Q: The target is holo-[acyl-carrier-protein] synthase from Mycoplasma genitalium: MVVGIGIDVVQLKRFLTLVETSDCFAKRLLTSNELNSYWKLNNNQRANFLAVHWTLKEAIYKATSHIKPLFTKLEIYKLNNQYRCEFIQNINLLLSVSYTNCHVSAICLAQQNG

The starting nanobody, numbered sequentially along its chain, is: QVQLQESGGGLVQPGGSLRLSCAASGFTLEDSETSWVRQAPGEGREWVSGIRSGDGTTDYADSVKGRFTIARDNVKNTLYLLMDSLKSDDTAVYYCAKVTLRRRGRTLHVDVSWGQGTQVTVSS

Predicted complex (target, then binder):
């Protein structure tokens, strides 16, 4: 049963400015594991990393707004070239991301398994 | 109008110290996220240190931890960067930046106000 849907779109260039000027956004967005991966990246890779994670977590939040999950507790990972996020045991999240050279978009479909 | 004016840069030998100042007007430092950002010749901008609005939580890039200290004087509305144990790699133009992050519905807005910068040169 579908319990929610969320979509979000962001401009990539705004994240390069954030990476160059602040560490606070990353710390408010990313889990501890994601931060460890993030700090190993260069500025352009960091900007892309933040854009993808922000857009996915915004889409997840919109699809699950009755729960209002904390972004720092939403761990995003890839499995079989698909983005995944472990959430609540009875809710499955279906995630997809699309890119241009200027934008990232993400969609989340939340399904209750019963 | 938001204005930021850096000062205190100069030429210093390796191992030396400098204190940079950023006089802010048109906003209150205590209510804003502000940071120091540097740019070496031919390179991109590098975040150095930041201080959060309110509680004043500070953080530092790994390359400067233990050597640099960010501080805020709320009475003078001035941001400082105290730089110790300077290395040749610290040579750059240093900028003070006010960073505003706003979420308006589905749109993320990022605004940065910059100072004009102050040159720091570390040379033997």
């Amino acid at each position: 049963m579908v319990v929610g849907i969320g979509i979000d779109v962001v401009q990539l260039k705004r994240f390069l400015t954030l990476v160059e000027t602040s560490d606070c956004f990353a710390k408010r967005l990313l889990t501890s594991n994601e931060l460890n991966s993030y700090w190993k990246l260069n500025n352009n890779q960091r900007a892309n990393f933040l854009a993808v994670h922000w857009t996915l977590k915004e889409a997840i939040y919109k699809a699950t707004s009755h729960i209002k999950p904390l972004f720092t507790k939403l761990e995003i990972y890839k499995l079989n070239n698909q983005y995944r996020c472990e959430f609540i045991q009875n809710i499955n999240l279906l995630l997809s991301v699309s890119y241009t050279n200027c934008h990232v978009s993400a969609i989340c479909l939340a399904q209750q398994n019963g | 109008q938001v204005q930021l004016q850096e000062s205190g840069g100069g030429l210093v030998q390796p191992g030396g110290s400098l204190r940079l100042s950023c006089a802010a007007s048109g906003f209150t430092l205590e209510d804003s996220e502000t940071s120091w950002v540097r740019q070496a010749p031919g390179e991109g901008r590098e975040w150095v240190s930041g201080i959060r609005s309110g509680d004043g939580t500070t953080d530092y890039a790994d390359s400067v931890k233990g050597r640099f200290t960010i501080a805020r004087d709320n009475v003078k509305n001035t941001l400082y960067l105290l730089m110790d144990s300077l290395k040749s790699d610290d040579t750059a133009v240093y900028y003070c930046a006010k960073v505003t992050l706003r979420r308006r519905g589905r749109t993320l807005h990022v605004d940065v106000s910059w100072g004009q910068g102050t040159q720091v040169t570390v040379s033997s």

A: All structures and binding outcomes here are predictions from modeled complexes, not measurements.

Q: The first round makes R103K and V112W in the binder's CDR3. R103 lies against target W54 and forms a salt bridge with E58, while V112 touches target T21. Is this variant predicted to be the better binder?

A: No, predicted worse, so the starting design remains the baseline. The variant cannot be placed reliably, though tryptophan may be too bulky beside target T21.

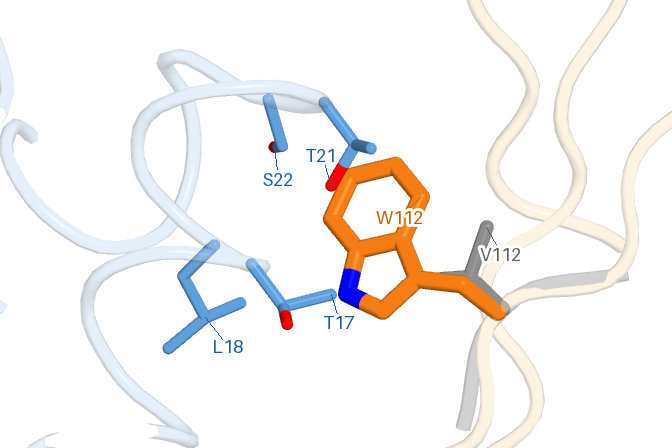
V112W is overlaid on the baseline pose, with the old side chain gray, the new one orange, and target T17, L18, T21 and S22 blue. Dashes in these pictures mark polar contacts in a single prediction; a bond that most other predictions lack is treated as absent in the text.

Q: D59 in CDR2 pairs with target K27 but sits near the like-charged D23. How would D59Y, together with R103G, change the interaction?

A: It is predicted to weaken it. The new contacts are uncertain, and neither substitution can be blamed alone.

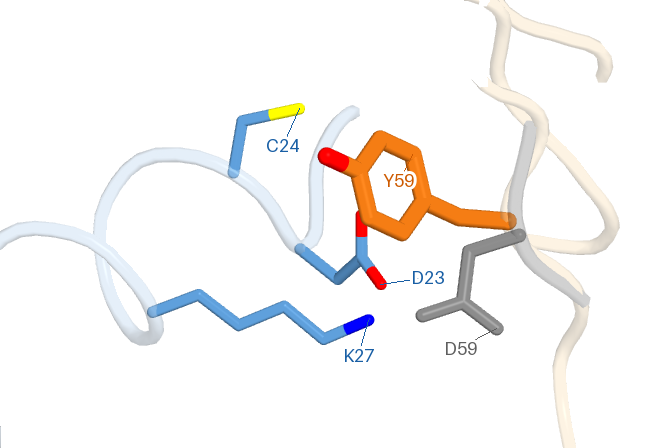
D59Y is overlaid on the baseline pose near target D23, C24 and K27.

Q: S35 in CDR1 hydrogen-bonds to the backbone of target T21. Claim: a variant with S35Y and D59Y binds about as well as the baseline. True or false?

A: False; predicted binding is worse. No dependable pose emerges, but a ring may not fit where serine approaches the target backbone.

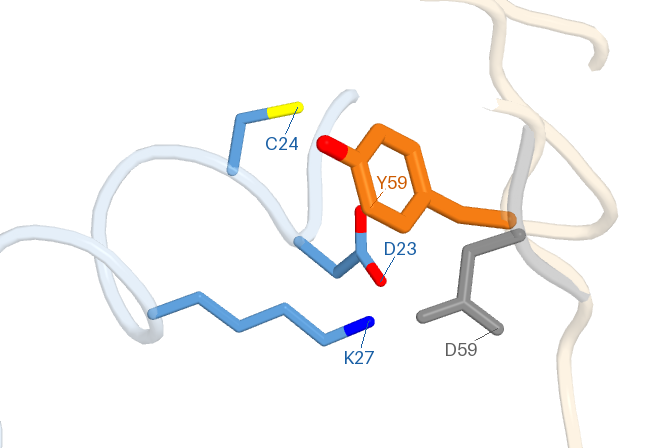
D59Y is superimposed on the baseline beside target D23, C24 and K27.

Q: R52 in CDR2 rests against target C24, and R106 in CDR3 grazes target K62. Should I prioritize R52W with R106H?

A: There is no particular reason to; predicted binding is about unchanged, and the baseline stays. The geometry is too uncertain to say why.

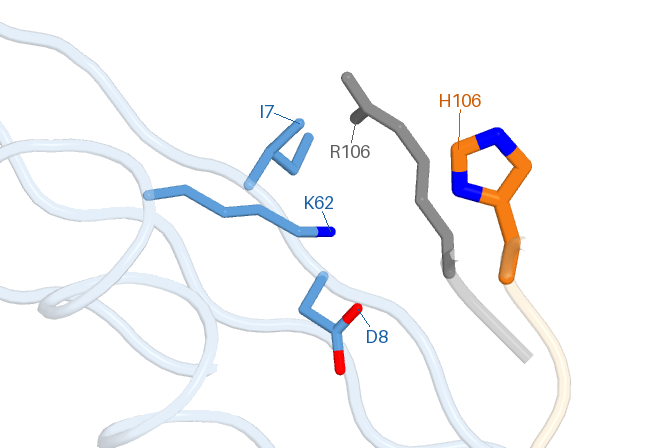
R106H is shown with target I7, D8 and K62.

Q: R103A removes the arginine that meets target W54 and E58, and G105S changes a CDR3 residue with no steady contact. Is this a stronger binder?

A: Yes, predicted stronger, and it becomes the baseline. Alanine still touches target W54, S105 makes no lasting contact, and binder V110 gains target T17. The salt bridge appears dispensable. Perhaps the loop settles better, but either substitution could be responsible.

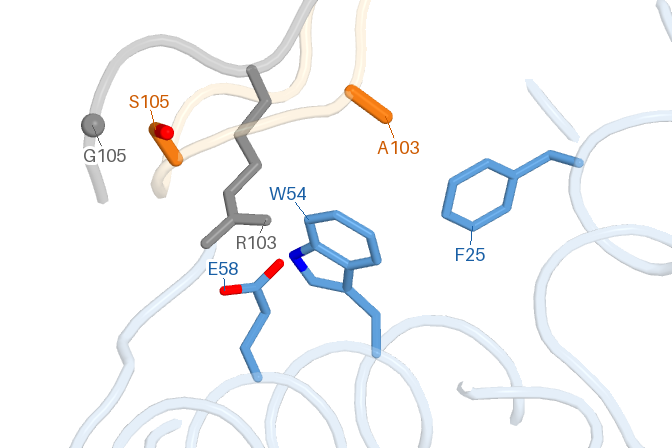
R103A and G105S are shown with target F25, W54 and E58.

Q: L108 in CDR3 nestles against target F15, L18 and F25. Is L108Y, with S35Y at the target T21 contact, predicted to bind better?

A: No, predicted far worse, with no trustworthy placement. Tyrosine may be too large and polar for that hydrophobic patch, although S35Y is also suspect.

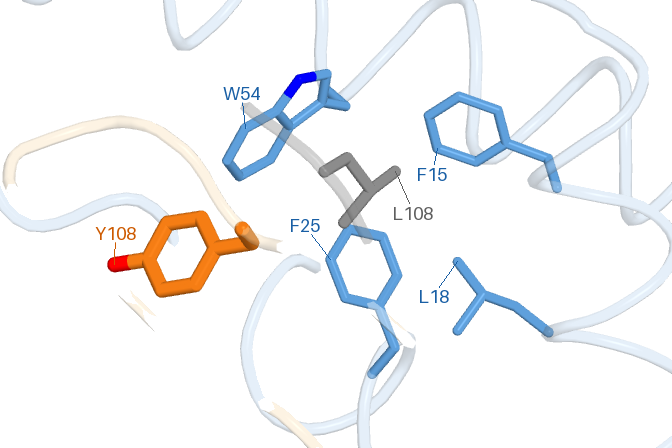
L108Y is overlaid on the baseline pose among target F15, L18, F25 and W54.

Q: How would L108Y change the interaction if paired instead with R104V, where the CDR3 arginine only brushes target W54?

A: It would weaken it greatly, according to the prediction. The contacts are unresolved, but two large losses sharing L108Y suggest that the patch prefers leucine.

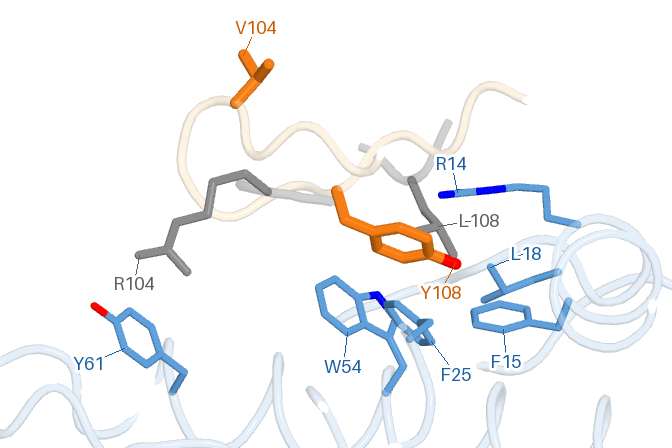
L108Y and R104V are shown with target F15, L18, F25 and W54.

Q: D59S alone removes the acid near target D23 and K27. Claim: variant and baseline bind about equally. True or false?

A: False; the variant is predicted to bind better and becomes the baseline. Serine hydrogen-bonds to target D23, and binder framework residue W47 gains packing against target E20. Turning repulsion into a hydrogen bond apparently outweighs the lost salt bridge. Tyrosine also removes the charge, so its poorer results may reflect its size or its companion substitutions.

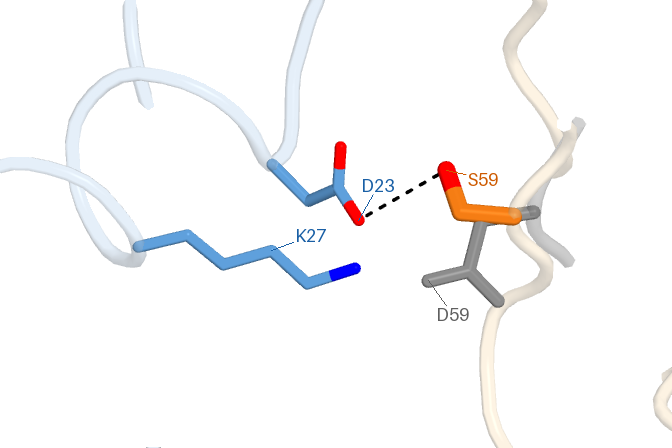
D59S is shown with target D23 and K27.

Q: E33 in CDR1 hydrogen-bonds to target S22, touches C24 and lies near the acidic D23. Binder R106 is near the like-charged target K62. Should I prioritize E33Y with R106G?

A: No, deprioritize it; predicted binding falls sharply. Without a reliable pose, contacts cannot explain the loss or assign it to either substitution.

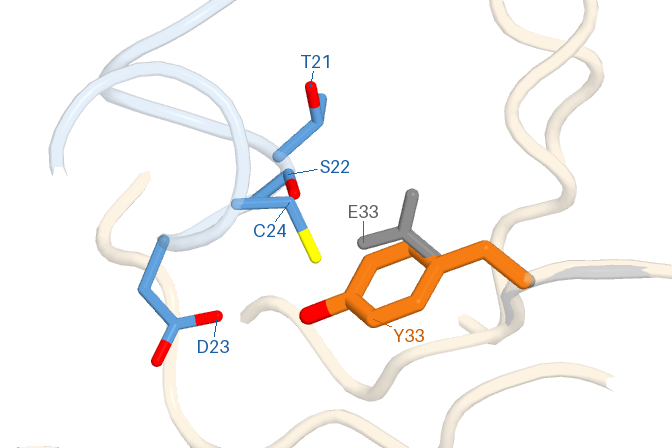
E33Y is overlaid on the baseline pose beside target T21, S22, D23 and C24.

Q: In CDR3, L101 lies against target L18 and F25, and V112 against target T21. Does L101Q with V112A make a stronger binder?

A: No, it is predicted to be far weaker. Glutamine keeps target L18 and hydrogen-bonds to S22 and R28, but loses F25. Alanine hardly reaches T21, and binder W47 loses its backbone hydrogen bond and packing with target E20. The new polar bonds seem a poor trade for close nonpolar contact.

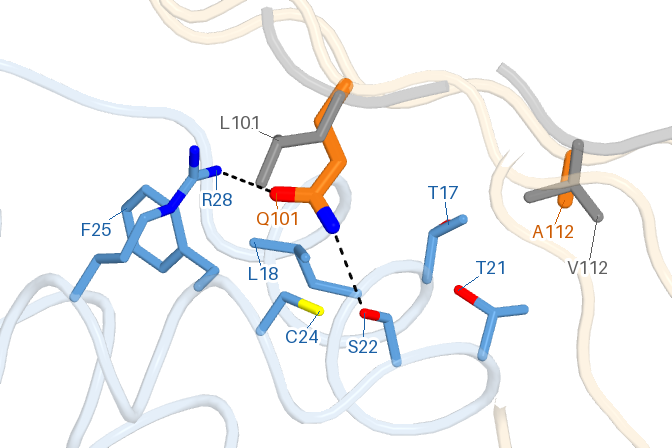
L101Q and V112A are shown with target L18, T21, S22, F25 and R28.

Q: This round makes only V112Q, at the same contact with target T21. Is it predicted to be the better binder?

A: No, predicted far worse, which shows that this position matters on its own. The pose is uncertain, but compact valine probably fits against T21 in a way that longer, polar glutamine cannot.

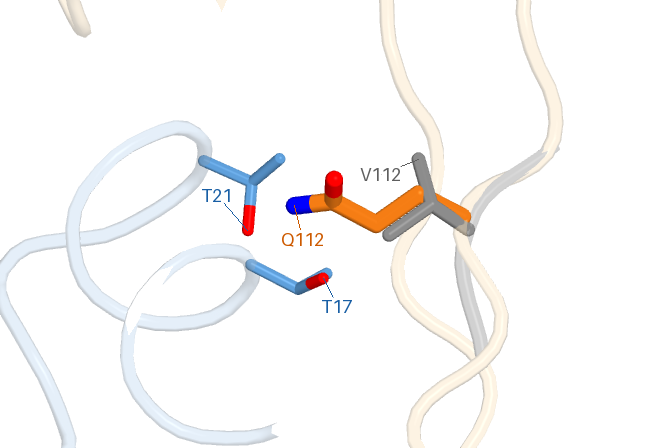
V112Q is overlaid on the baseline pose near target T17 and T21.

Q: How would S35Y with L101I change the interaction, given serine's bond to target T21 and leucine's contact with target L18 and F25?

A: It is expected to weaken it greatly, and no clear pose forms. Isoleucine's branching might disturb the fit, but every pairing with S35Y so far loses, so L101I may not be the cause.

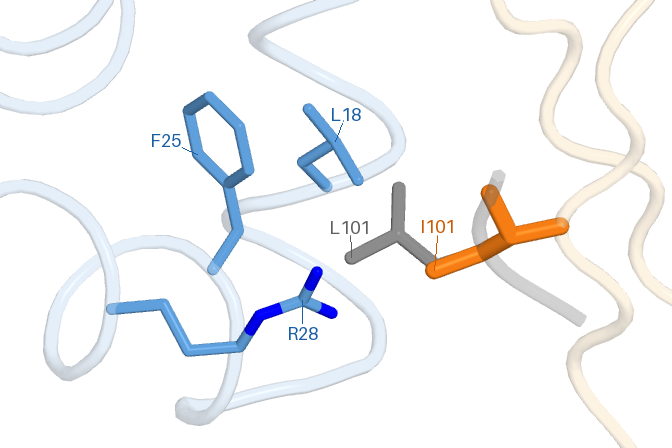
L101I is overlaid on the baseline pose near target L18, F25 and R28.

Q: E33Y and R52Y replace two residues touching target C24, with E33 also bonded to target S22 and close to D23. Claim: binding stays about equal. True or false?

A: False; predicted binding improves, making this the baseline. Both tyrosines touch target C24 and hydrogen-bond to D23, and Y33 also bonds to its backbone and rests against S22. Binder V99 gains target S22, while binder W47 trades packing against target E20 for W39. The rings likely cover this stretch while their hydroxyls satisfy the aspartate. Since E33Y loses alongside R106G, its companion substitution evidently matters.

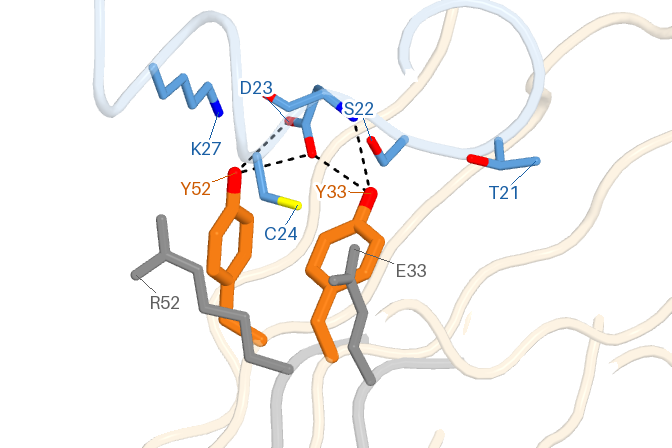
E33Y and R52Y are shown with target S22, D23 and C24.

Q: Should I prioritize Y52H with V112Y, replacing the tyrosine on target D23 and C24 and the valine on target T21?

A: No; predicted binding drops steeply. The placement is unreliable, but histidine may fall short of D23, and tyrosine may crowd T21.

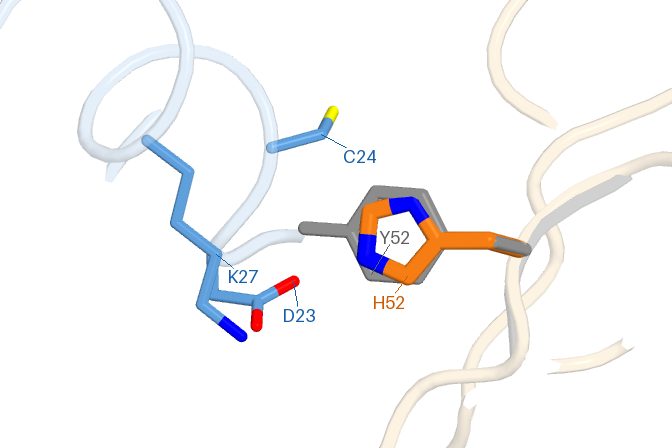
Y52H is overlaid on the baseline pose beside target D23, C24 and K27.

Q: Y33 spans target S22 to C24. Binder L108 now touches target F15, F25 and W54, and its backbone bonds to R14. Does Y33W with L108G make a stronger binder?

A: No, predicted far weaker, with contacts left uncertain. Glycine has no side chain to cover the aromatic patch and tryptophan lacks the hydroxyl, so either could contribute.

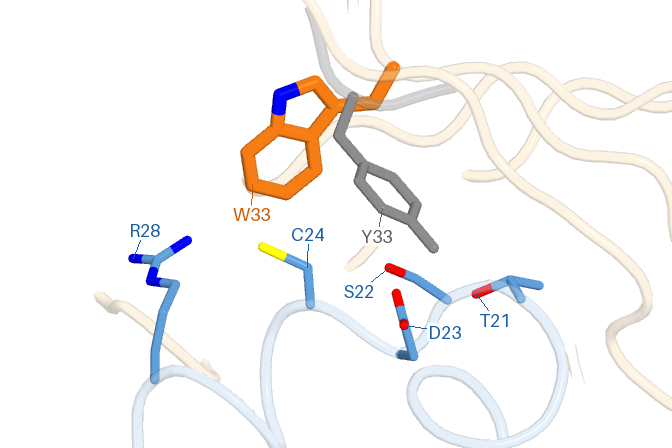
Y33W is shown with target S22, D23, C24 and R28.

Q: S59 bonds to target D23, and binder R106 now lies along target E58 and K62. Is S59D with R106G predicted to bind better?

A: No, predicted worse. Aspartate regains the salt bridge to target K27 along with the repulsion from D23, and glycine only skims target E58. Undoing the helpful D59S probably costs something, and losing arginine's packing may add to it.

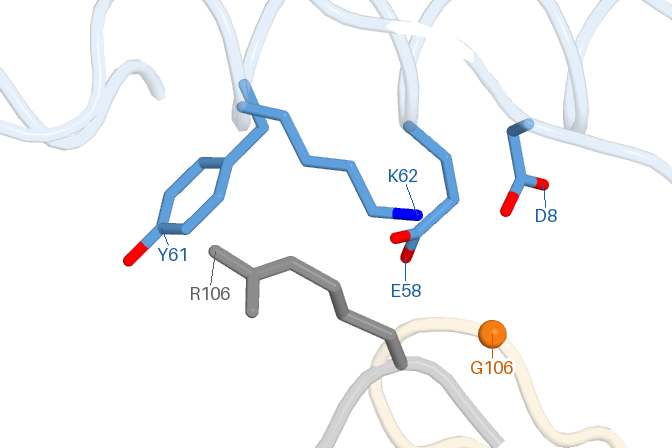
R106G is shown with target E58, Y61 and K62.

Q: Y33 and S59 both hydrogen-bond to target D23. How would Y33F with S59K change the interaction?

A: It would greatly weaken predicted binding. No firm pose results, but both hydroxyls are gone, and a lysine that might attract D23 apparently does not make up for them.

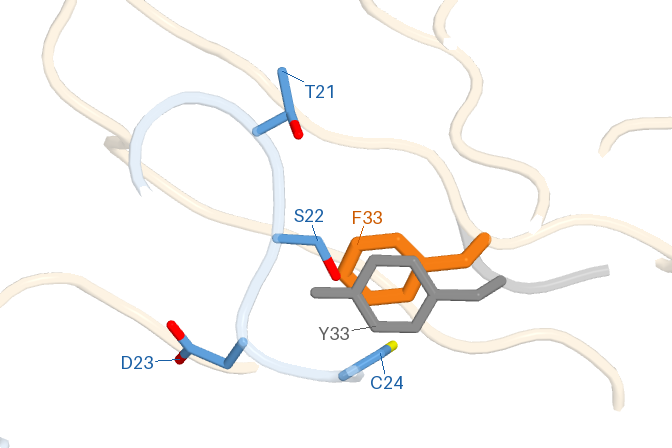
Y33F is shown with target T21, S22, D23 and C24.

Q: Y33F and Y52F keep the rings but remove the hydroxyls bonded to target D23. Claim: variant and baseline bind about equally. True or false?

A: False; the variant is predicted to bind far worse. Its contacts are unclear, but the loss suggests that at least one hydroxyl is important.

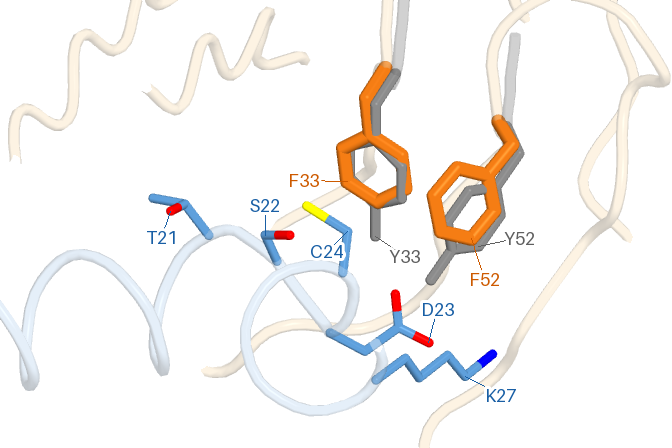
Y33F and Y52F are shown with target S22, D23, C24 and K27.

Q: Which design is best overall?

A: The one carrying E33Y, R52Y, D59S, R103A and G105S. It is predicted to bind far better than the start, with moderate confidence in its modeled interface. Its sequence is: QVQLQESGGGLVQPGGSLRLSCAASGFTLEDSYTSWVRQAPGEGREWVSGIYSGDGTTSYADSVKGRFTIARDNVKNTLYLLMDSLKSDDTAVYYCAKVTLRARSRTLHVDVSWGQGTQVTVSS

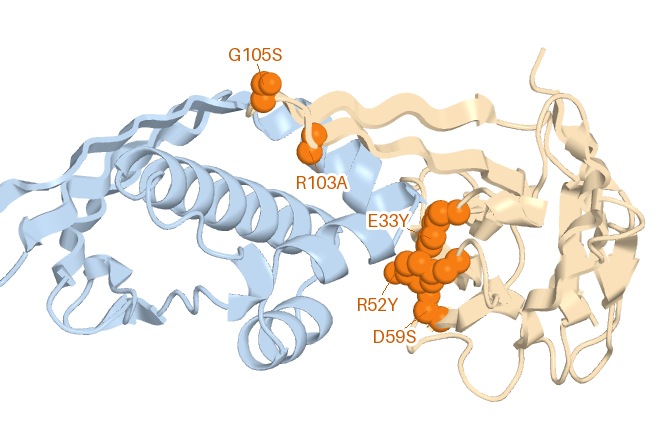
The whole final complex shows the target in pale blue and the binder in pale orange, with side chains that differ from the start as orange spheres.

Q: What does this target want from a binder?

A: The predictions favor neutral hydrogen-bond donors around target D23: tyrosines at binder positions 33 and 52, and serine at 59. Around target T21, they favor keeping small S35 and compact V112, alongside the binder's unvaried V37, W47, V99 and W114. The target's hydrophobic patch of F15, L18, F25 and W54 appears to suit leucines at 101 and 108. Position 103 needs no salt bridge, at least as alanine alongside S105.

They disfavor aspartate at 59, glutamine at 112 and removing both tyrosine hydroxyls. Tyrosine at 35 or 108, glycine at 106 or 108, and the other replacements tried at 101 and 112 also look risky, though that evidence comes only from paired substitutions.